# Substitutions in a helical minibinder against an archaeal SWIM-type protein

The binder covers a surface of mixed character on a SWIM-type domain-containing protein from a Thermoprotei archaeon. It includes loops bearing hydrophobic and acidic side chains, a helix that presents a tryptophan near several aspartates, and the C-terminal helix. The 80-residue minibinder meets it with two helices.

Target sequence: MTNIISLSKRKRLRKAARMLIKDKIPFEVLSEIGISNDELWLLFDAIDYLKEKFPNKSASWYERSVYRFITKSVRKVGKNKWIVRGLRELDDYYDSYTVIFNEHKKKYYCDCFYTLYGQVRQRRVCSHIGSVIIYNQYEKQLKVIKE

Starting binder sequence: SKEEEERQELIEFIKHLMKKTQEAKEKNERLTEEAKRKRDNTKSGELREYYQAFINFLKQLVKNAERNYELLKRKLKEAQ

Modelled complex:
């Protein structure tokens, strides 16, 4: 359908992501991020969780992770598998990325680290993975509250 | 057992959420008082209306946190 976000909306949502990682309420654009008033604190808690899990990431990394979430770019497609939409404004090369969780190693993997030779080149945690972690924590909280 | 482990994990997660709900309430109460002071010190009618809308929103968040705390308290009793 229409997954394309206008330039002005992209700017407002980037500002909202910056506010959210600073623990500030982006009141003026709340309707655009599709989170009800009752659910906003769940997003703040999920962001705190991400920061606790990866405390040494840059502000930009947290902002990109949050931006991917509030633009609804994360979709769960299996028990341990998610699709993250590629976003040109974040310099993504592909239209989508696959994130998996390996239960044996207790680690997330994203295919953005593969090269043309099909090898994993880096072990760093990308903002695609960051957004999946926010998504999972947010959804886990919703499940407890709504069920 | 595995079922008992899952139940205990759920209990601890609910307790975590109850703590976070109280922290959210307290934060929003402080923000409400700050927004009231900003409203009262503003000359612009348009800006005063903005602060009043934000105050009303924050008050709703406080009520939501209170409701969520009570809901989580019931869920905690059910899990125990």
């Amino acid at each position: 359908m229409t997954n394309i976000i206008s330039l002005s909306k992209r700017k407002r949502l980037r500002k909202a992501a910056r506010m959210l990682i600073k623990d500030k309420i982006p009141f003026e654009v709340l309707s655009e991020i599709g989170i009800s008033n009752d659910e906003l604190w769940l997003l703040f808690d999920a962001i705190d969780y991400l920061k606790e899990k990866f405390p040494n990431k840059s502000a930009s990394w947290y902002e990109r992770s949050v931006y991917r979430f509030i633009t609804k770019s994360v979709r769960k497609v299996g028990k341990n598998k998610w699709i993250v939409r590629g976003l040109r404004e974040l310099d993504d090369y592909y239209d989508s990325y696959t994130v998996i969780f390996n239960e044996h190693k207790k680690k997330y993997y994203c295919d953005c680290f593969y090269t043309l030779y099909g090898q994993v080149r880096q072990r760093r945690v990308c903002s695609h993975i960051g957004s999946v972690i926010i998504y999972n924590q947010y959804e886990k909280q919703l499940k407890v509250i709504k069920e | 057992s595995k079922e008992e482990e899952e139940r205990q994990e759920l209990i601890e997660f609910i307790k975590h959420l109850m703590k976070k709900t109280q922290e959210a309430k307290e934060k929003n109460e402080r923000l409400t008082e700050e927004a009231k002071r900003k409203r009262d010190n503003t000359k612009s009618g348009e800006l005063r209306e903005y602060y009043q809308a934000f105050i009303n929103f924050l008050k709703q968040l406080v009520k939501n946190a209170e409701r969520n705390y009570e809901l989580l308290k019931r869920k905690l009793k059910e899990a125990q």

All structures here are models, and the effects on binding are computed estimates that no experiment has tested. Each trial makes one substitution in the parent, the best design so far, and is judged against it.

## Around target W41 and the I25 loop

The first trial, L17->I, changes a leucine in the binder's helix 1 that rests against target W41, Q141 and V144. It is predicted to be strongly deleterious. The model no longer places the binder reliably. Isoleucine is just as hydrophobic but branches nearer the backbone, so this site probably depends on shape.

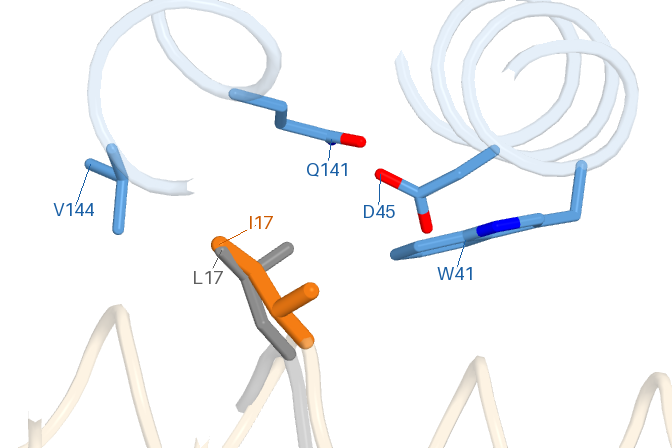
L17->I beside target W41, D45, Q141 and V144, with the old side chain gray, the new one orange and the target's residues blue. Throughout, dashed lines are the polar contacts of just the one model drawn; the discussion ignores those that don't recur across predictions.

In helix 2, L58->D replaces a leucine that only grazes target I25. The prediction is that this is severely damaging, and no dependable complex emerges. So small a contact hardly explains that; a charged residue that favors helices poorly may upset the binder's own fold.

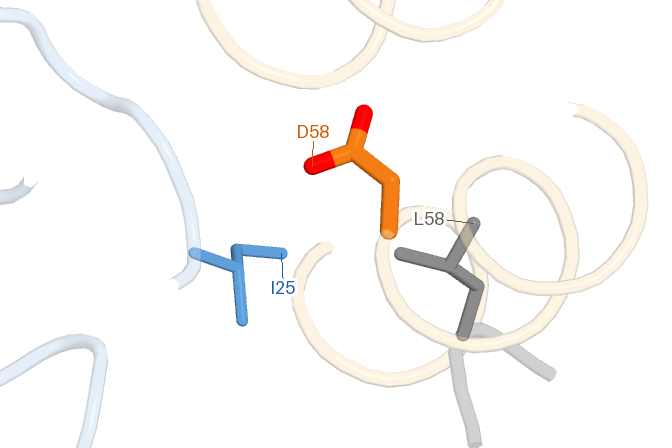
L58->D near target I25.

N68->H alters a helix 2 asparagine at the fringe of target D38, W41 and I145. This substitution is predicted to be beneficial, and it enters the parent. Histidine lies against D38 and W41 and hydrogen bonds to W41. Binder K20 and T21 also gain contact with W41, while binder A53 leaves target F27. The larger polar ring seems to fill space that asparagine left open.

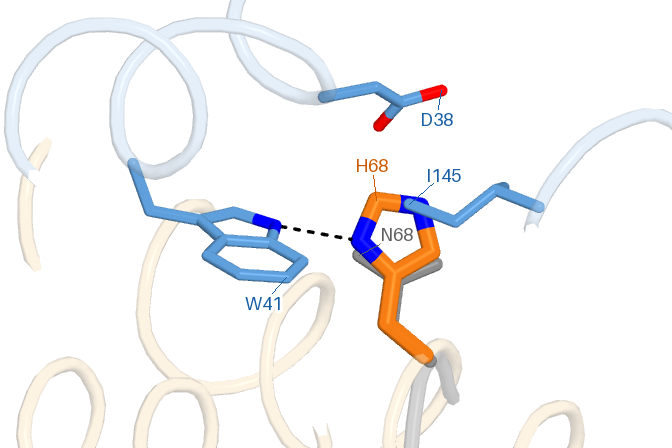
N68->H with target D38, W41 and I145.

## The target's loops, from D23 to D38

Binder F54, in helix 2, lies against target F27, and the next trial is F54->M. A heavily damaging effect is predicted, with the binder's placement left uncertain. Flexible methionine may be a poor substitute for a flat ring against another aromatic residue.

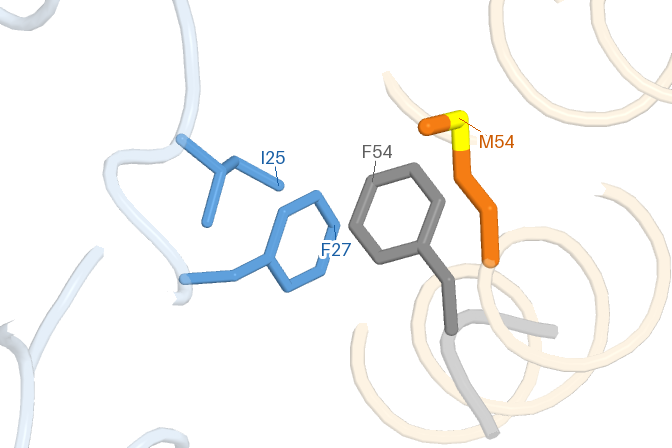
F54->M with target I25 and F27.

N64->L replaces a helix 2 asparagine that touches target D38 and hydrogen bonds to it. The change is predicted to be highly deleterious, and the model settles on no trustworthy arrangement. Leucine is similar in size but cannot make that bond, which probably leaves the aspartate covered without a polar partner.

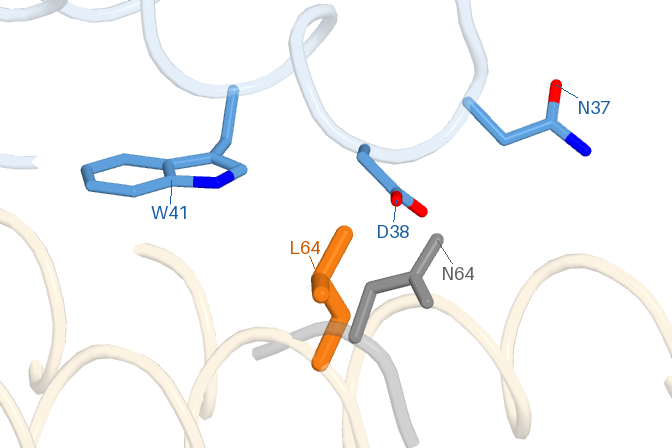
N64->L with target N37, D38 and W41.

F54->L returns to the phenylalanine facing target F27. Leucine is predicted to be very damaging here. It still reaches F27, although binder K75 loses its hydrogen bond to the backbone of target V144. Together with methionine, it suggests that this position needs the size or flatness of a ring as well as hydrophobicity.

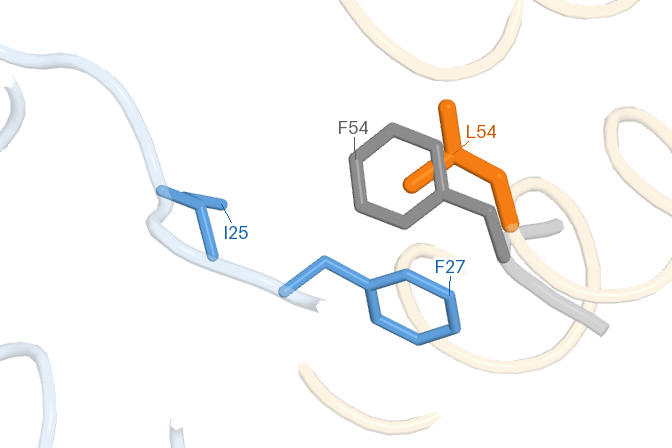
F54->L with target I25 and F27.

K27->E reverses the charge of a helix 1 lysine that forms a salt bridge with target D23 and hydrogen bonds to its backbone. It is predicted to be sharply deleterious, yielding no credible bound structure. Glutamate can supply neither interaction and would likely repel the aspartate.

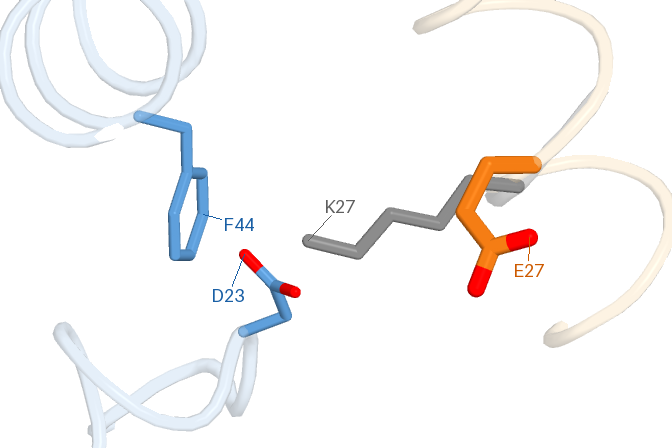
K27->E with target D23 and F44.

## The binder's loop and target D45

K43->S shortens a lysine in the binder's loop that has no lasting contact with the target. The effect is predicted to be neutral, and the parent keeps lysine. Serine also stays clear of the target, which probably explains the indifference, though binder A53 regains contact with target F27.

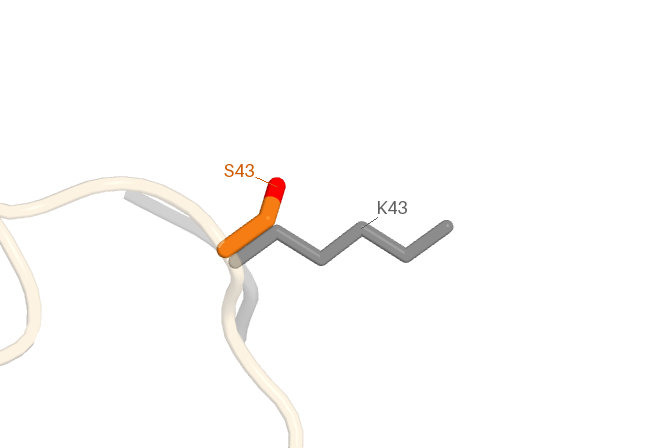
K43->S, with no target residue close enough to be drawn.

Binder K20, in helix 1, lies along target W41 and D45 and forms salt bridges with D45 and D48. K20->R is predicted to be tolerated, with no advantage that would change the parent. Arginine reproduces these interactions, and binder A53 again meets target F27. Either long, positive side chain apparently suits this acidic patch.

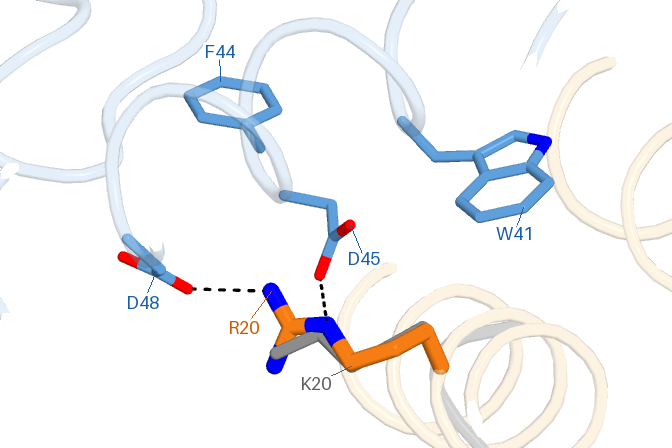
K20->R with target W41, F44, D45 and D48.

## Target F27 and E28

Y50->H changes the helix 2 tyrosine that covers target F27 and E28. The predicted effect is strongly damaging. Histidine keeps both contacts and even adds a hydrogen bond to E28, so the contacts alone do not explain the loss. Its smaller, more polar ring may shield F27 less well.

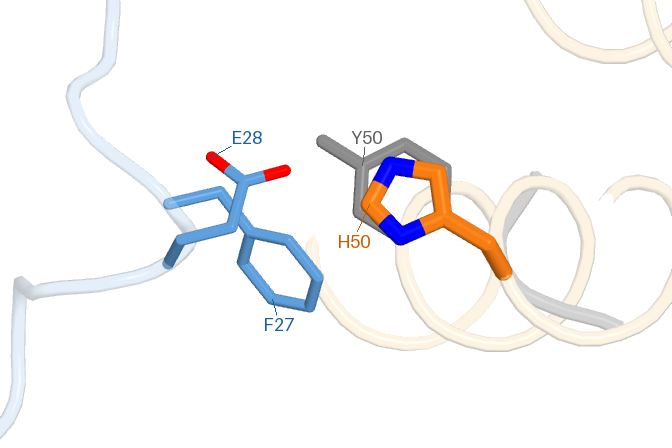
Y50->H with target F27 and E28.

Y50->W puts a larger ring in place of the same tyrosine over target F27 and E28. This is predicted to be neutral, so tyrosine stays. Tryptophan holds both contacts and hydrogen bonds to E28, and binder A53 touches F27. Since histidine makes a bond to E28 too, broad aromatic surface seems to matter more than that bond.

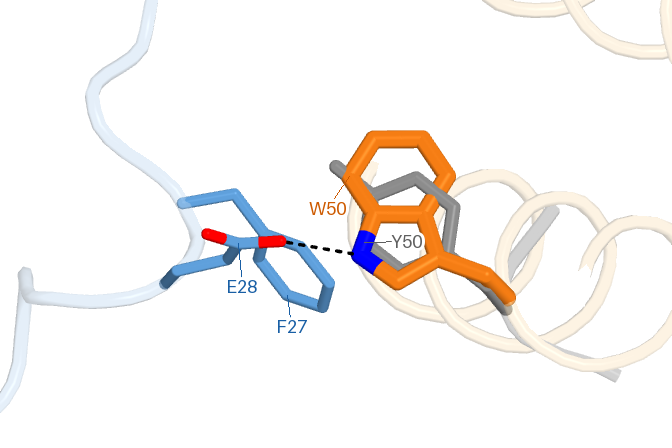
Y50->W with target F27 and E28.

## Facing the target's helices

A65->S adds a hydroxyl to a helix 2 alanine that makes no consistent target contact. It is predicted to be advantageous, and the parent now carries S65 along with H68. Serine makes no steady contact either, but binder H16 now meets target D45, and binder L72 meets target I145. The effect appears indirect, perhaps a small adjustment of the helices.

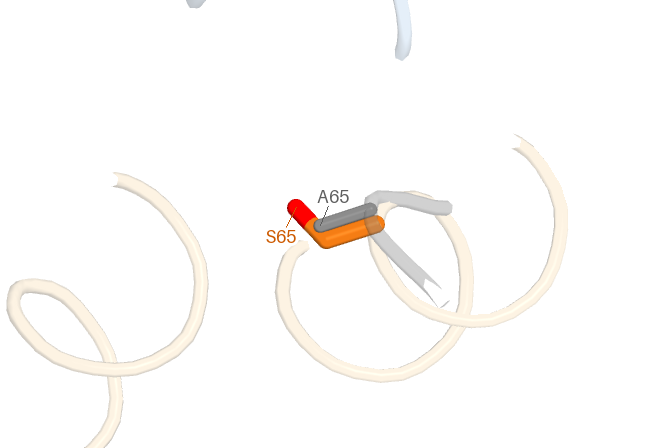
A65->S, with no target residue near enough to show.

Binder F13, in helix 1, sits against target K140, Q141 and V144. F13->I is predicted to be tolerated, leaving the parent unchanged. Isoleucine retains only K140, while binder L10 picks up V144. Binder L61 and H68 lose contact with target N37 and D38, respectively. The help from L10 may partly offset the missing ring.

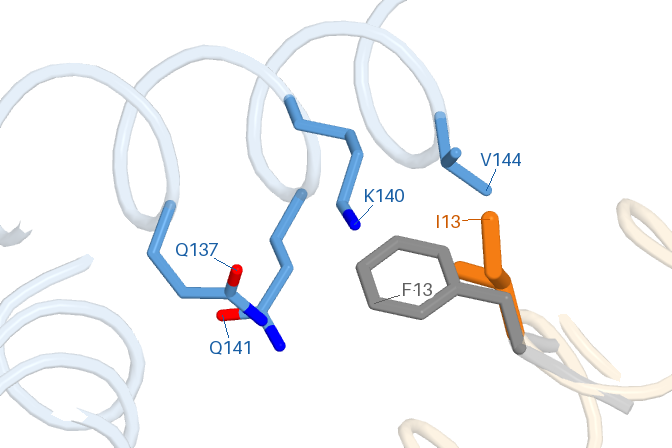
F13->I with target Q137, K140, Q141 and V144.

H16->R replaces the helix 1 histidine that touches target D45 and hydrogen bonds to it. The prediction is deleterious. Arginine trades those contacts for salt bridges with target D45 and E52, and binder A24 loses contact with target W41. Added charge pairing may not repay the loss of a close fit, since exposed salt bridges compete with water.

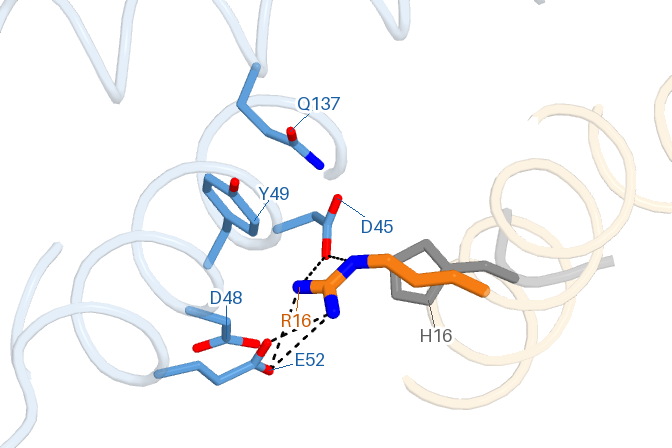
H16->R with target D45, D48, Y49, E52 and Q137.

T21->V swaps a hydroxyl for a methyl group on a helix 1 residue that leans on target W41. Valine is predicted to be beneficial and joins H68 and S65 in the parent. It keeps the W41 contact without adding others. With nearly the same shape as threonine, it probably offers the tryptophan a better nonpolar surface and avoids burying a hydroxyl.

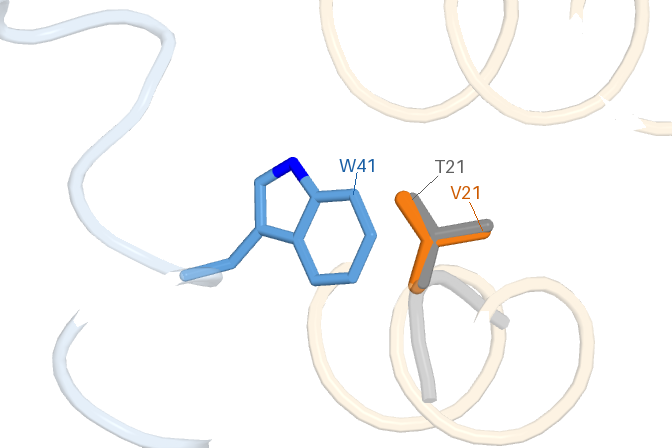
T21->V against target W41.

## Target D23 and the C-terminal helix

K27->N puts a short, uncharged amide in place of the lysine that pairs with the side chain and backbone of target D23. This is predicted to be damaging, though less drastically than glutamate was. Asparagine holds no steady target contact. The two substitutions suggest that losing lysine's reach and charge is costly, and that a negative charge adds to the cost.

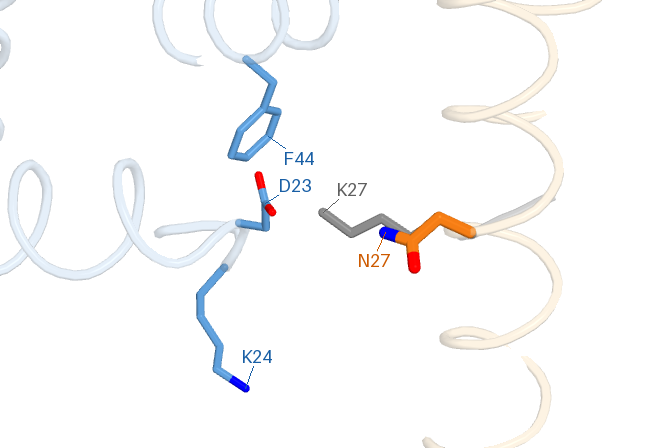
K27->N with target D23, K24 and F44.

F13->L revisits the phenylalanine against target K140, Q141 and V144. The predicted result is neutral, and phenylalanine is retained. Leucine keeps K140 and V144 but loses Q141, and binder K75 slips away from target I145. As with isoleucine, a sizable nonpolar side chain seems sufficient here.

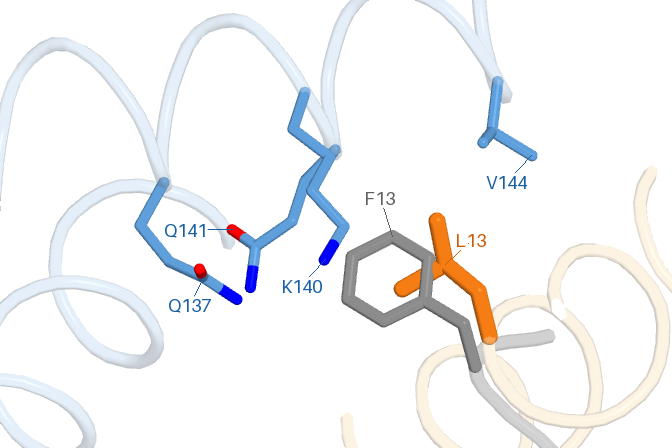
F13->L with target Q137, K140, Q141 and V144.

## The interface as a whole

The best design carries T21->V/A65->S/N68->H. It is predicted to be greatly advantageous relative to the starting binder, and its interface is modeled with confidence.

Final binder sequence: SKEEEERQELIEFIKHLMKKVQEAKEKNERLTEEAKRKRDNTKSGELREYYQAFINFLKQLVKNSERHYELLKRKLKEAQ

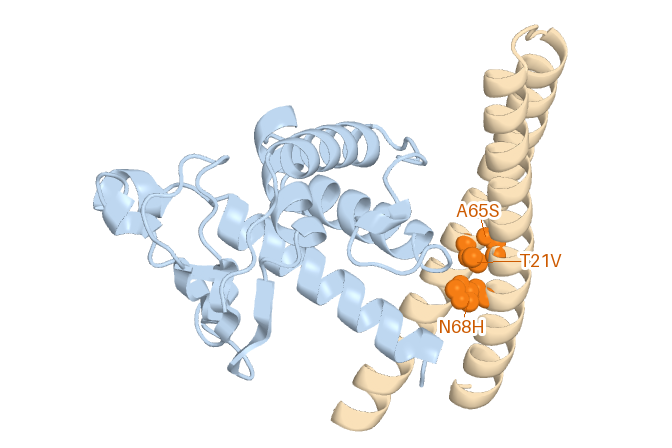
The final complex, with the target pale blue, the binder pale orange and the side chains that differ from the start as orange spheres.

The predictions favor a close fit around target W41: leucine at binder position 17, nonpolar valine at 21 and hydrogen-bonding histidine at 68. Over target F27, they favor phenylalanine at binder position 54 and tyrosine or tryptophan at 50. Binder F57 also covers that loop, and L71, L72 and K75 meet the end of the target's C-terminal helix, but these were never varied.

The target's aspartates are best served in the models by particular partners on the binder: K27 for D23, N64 for D38, H16 for D45, and lysine or arginine at 20 for the D45 and D48 patch. Binder position 13 accepts phenylalanine, isoleucine or leucine, and position 43 accepts serine. Serine is preferred to alanine at 65, apparently for indirect reasons.

The predictions argue against isoleucine at binder position 17, aliphatic replacements at 54, a small polar ring at 50, aspartate at 58, leucine at 64, and a short or acidic side chain at 27. They also caution against counting on a new salt bridge or hydrogen bond, as with R16 or H50, when it may cost a close fit against the target.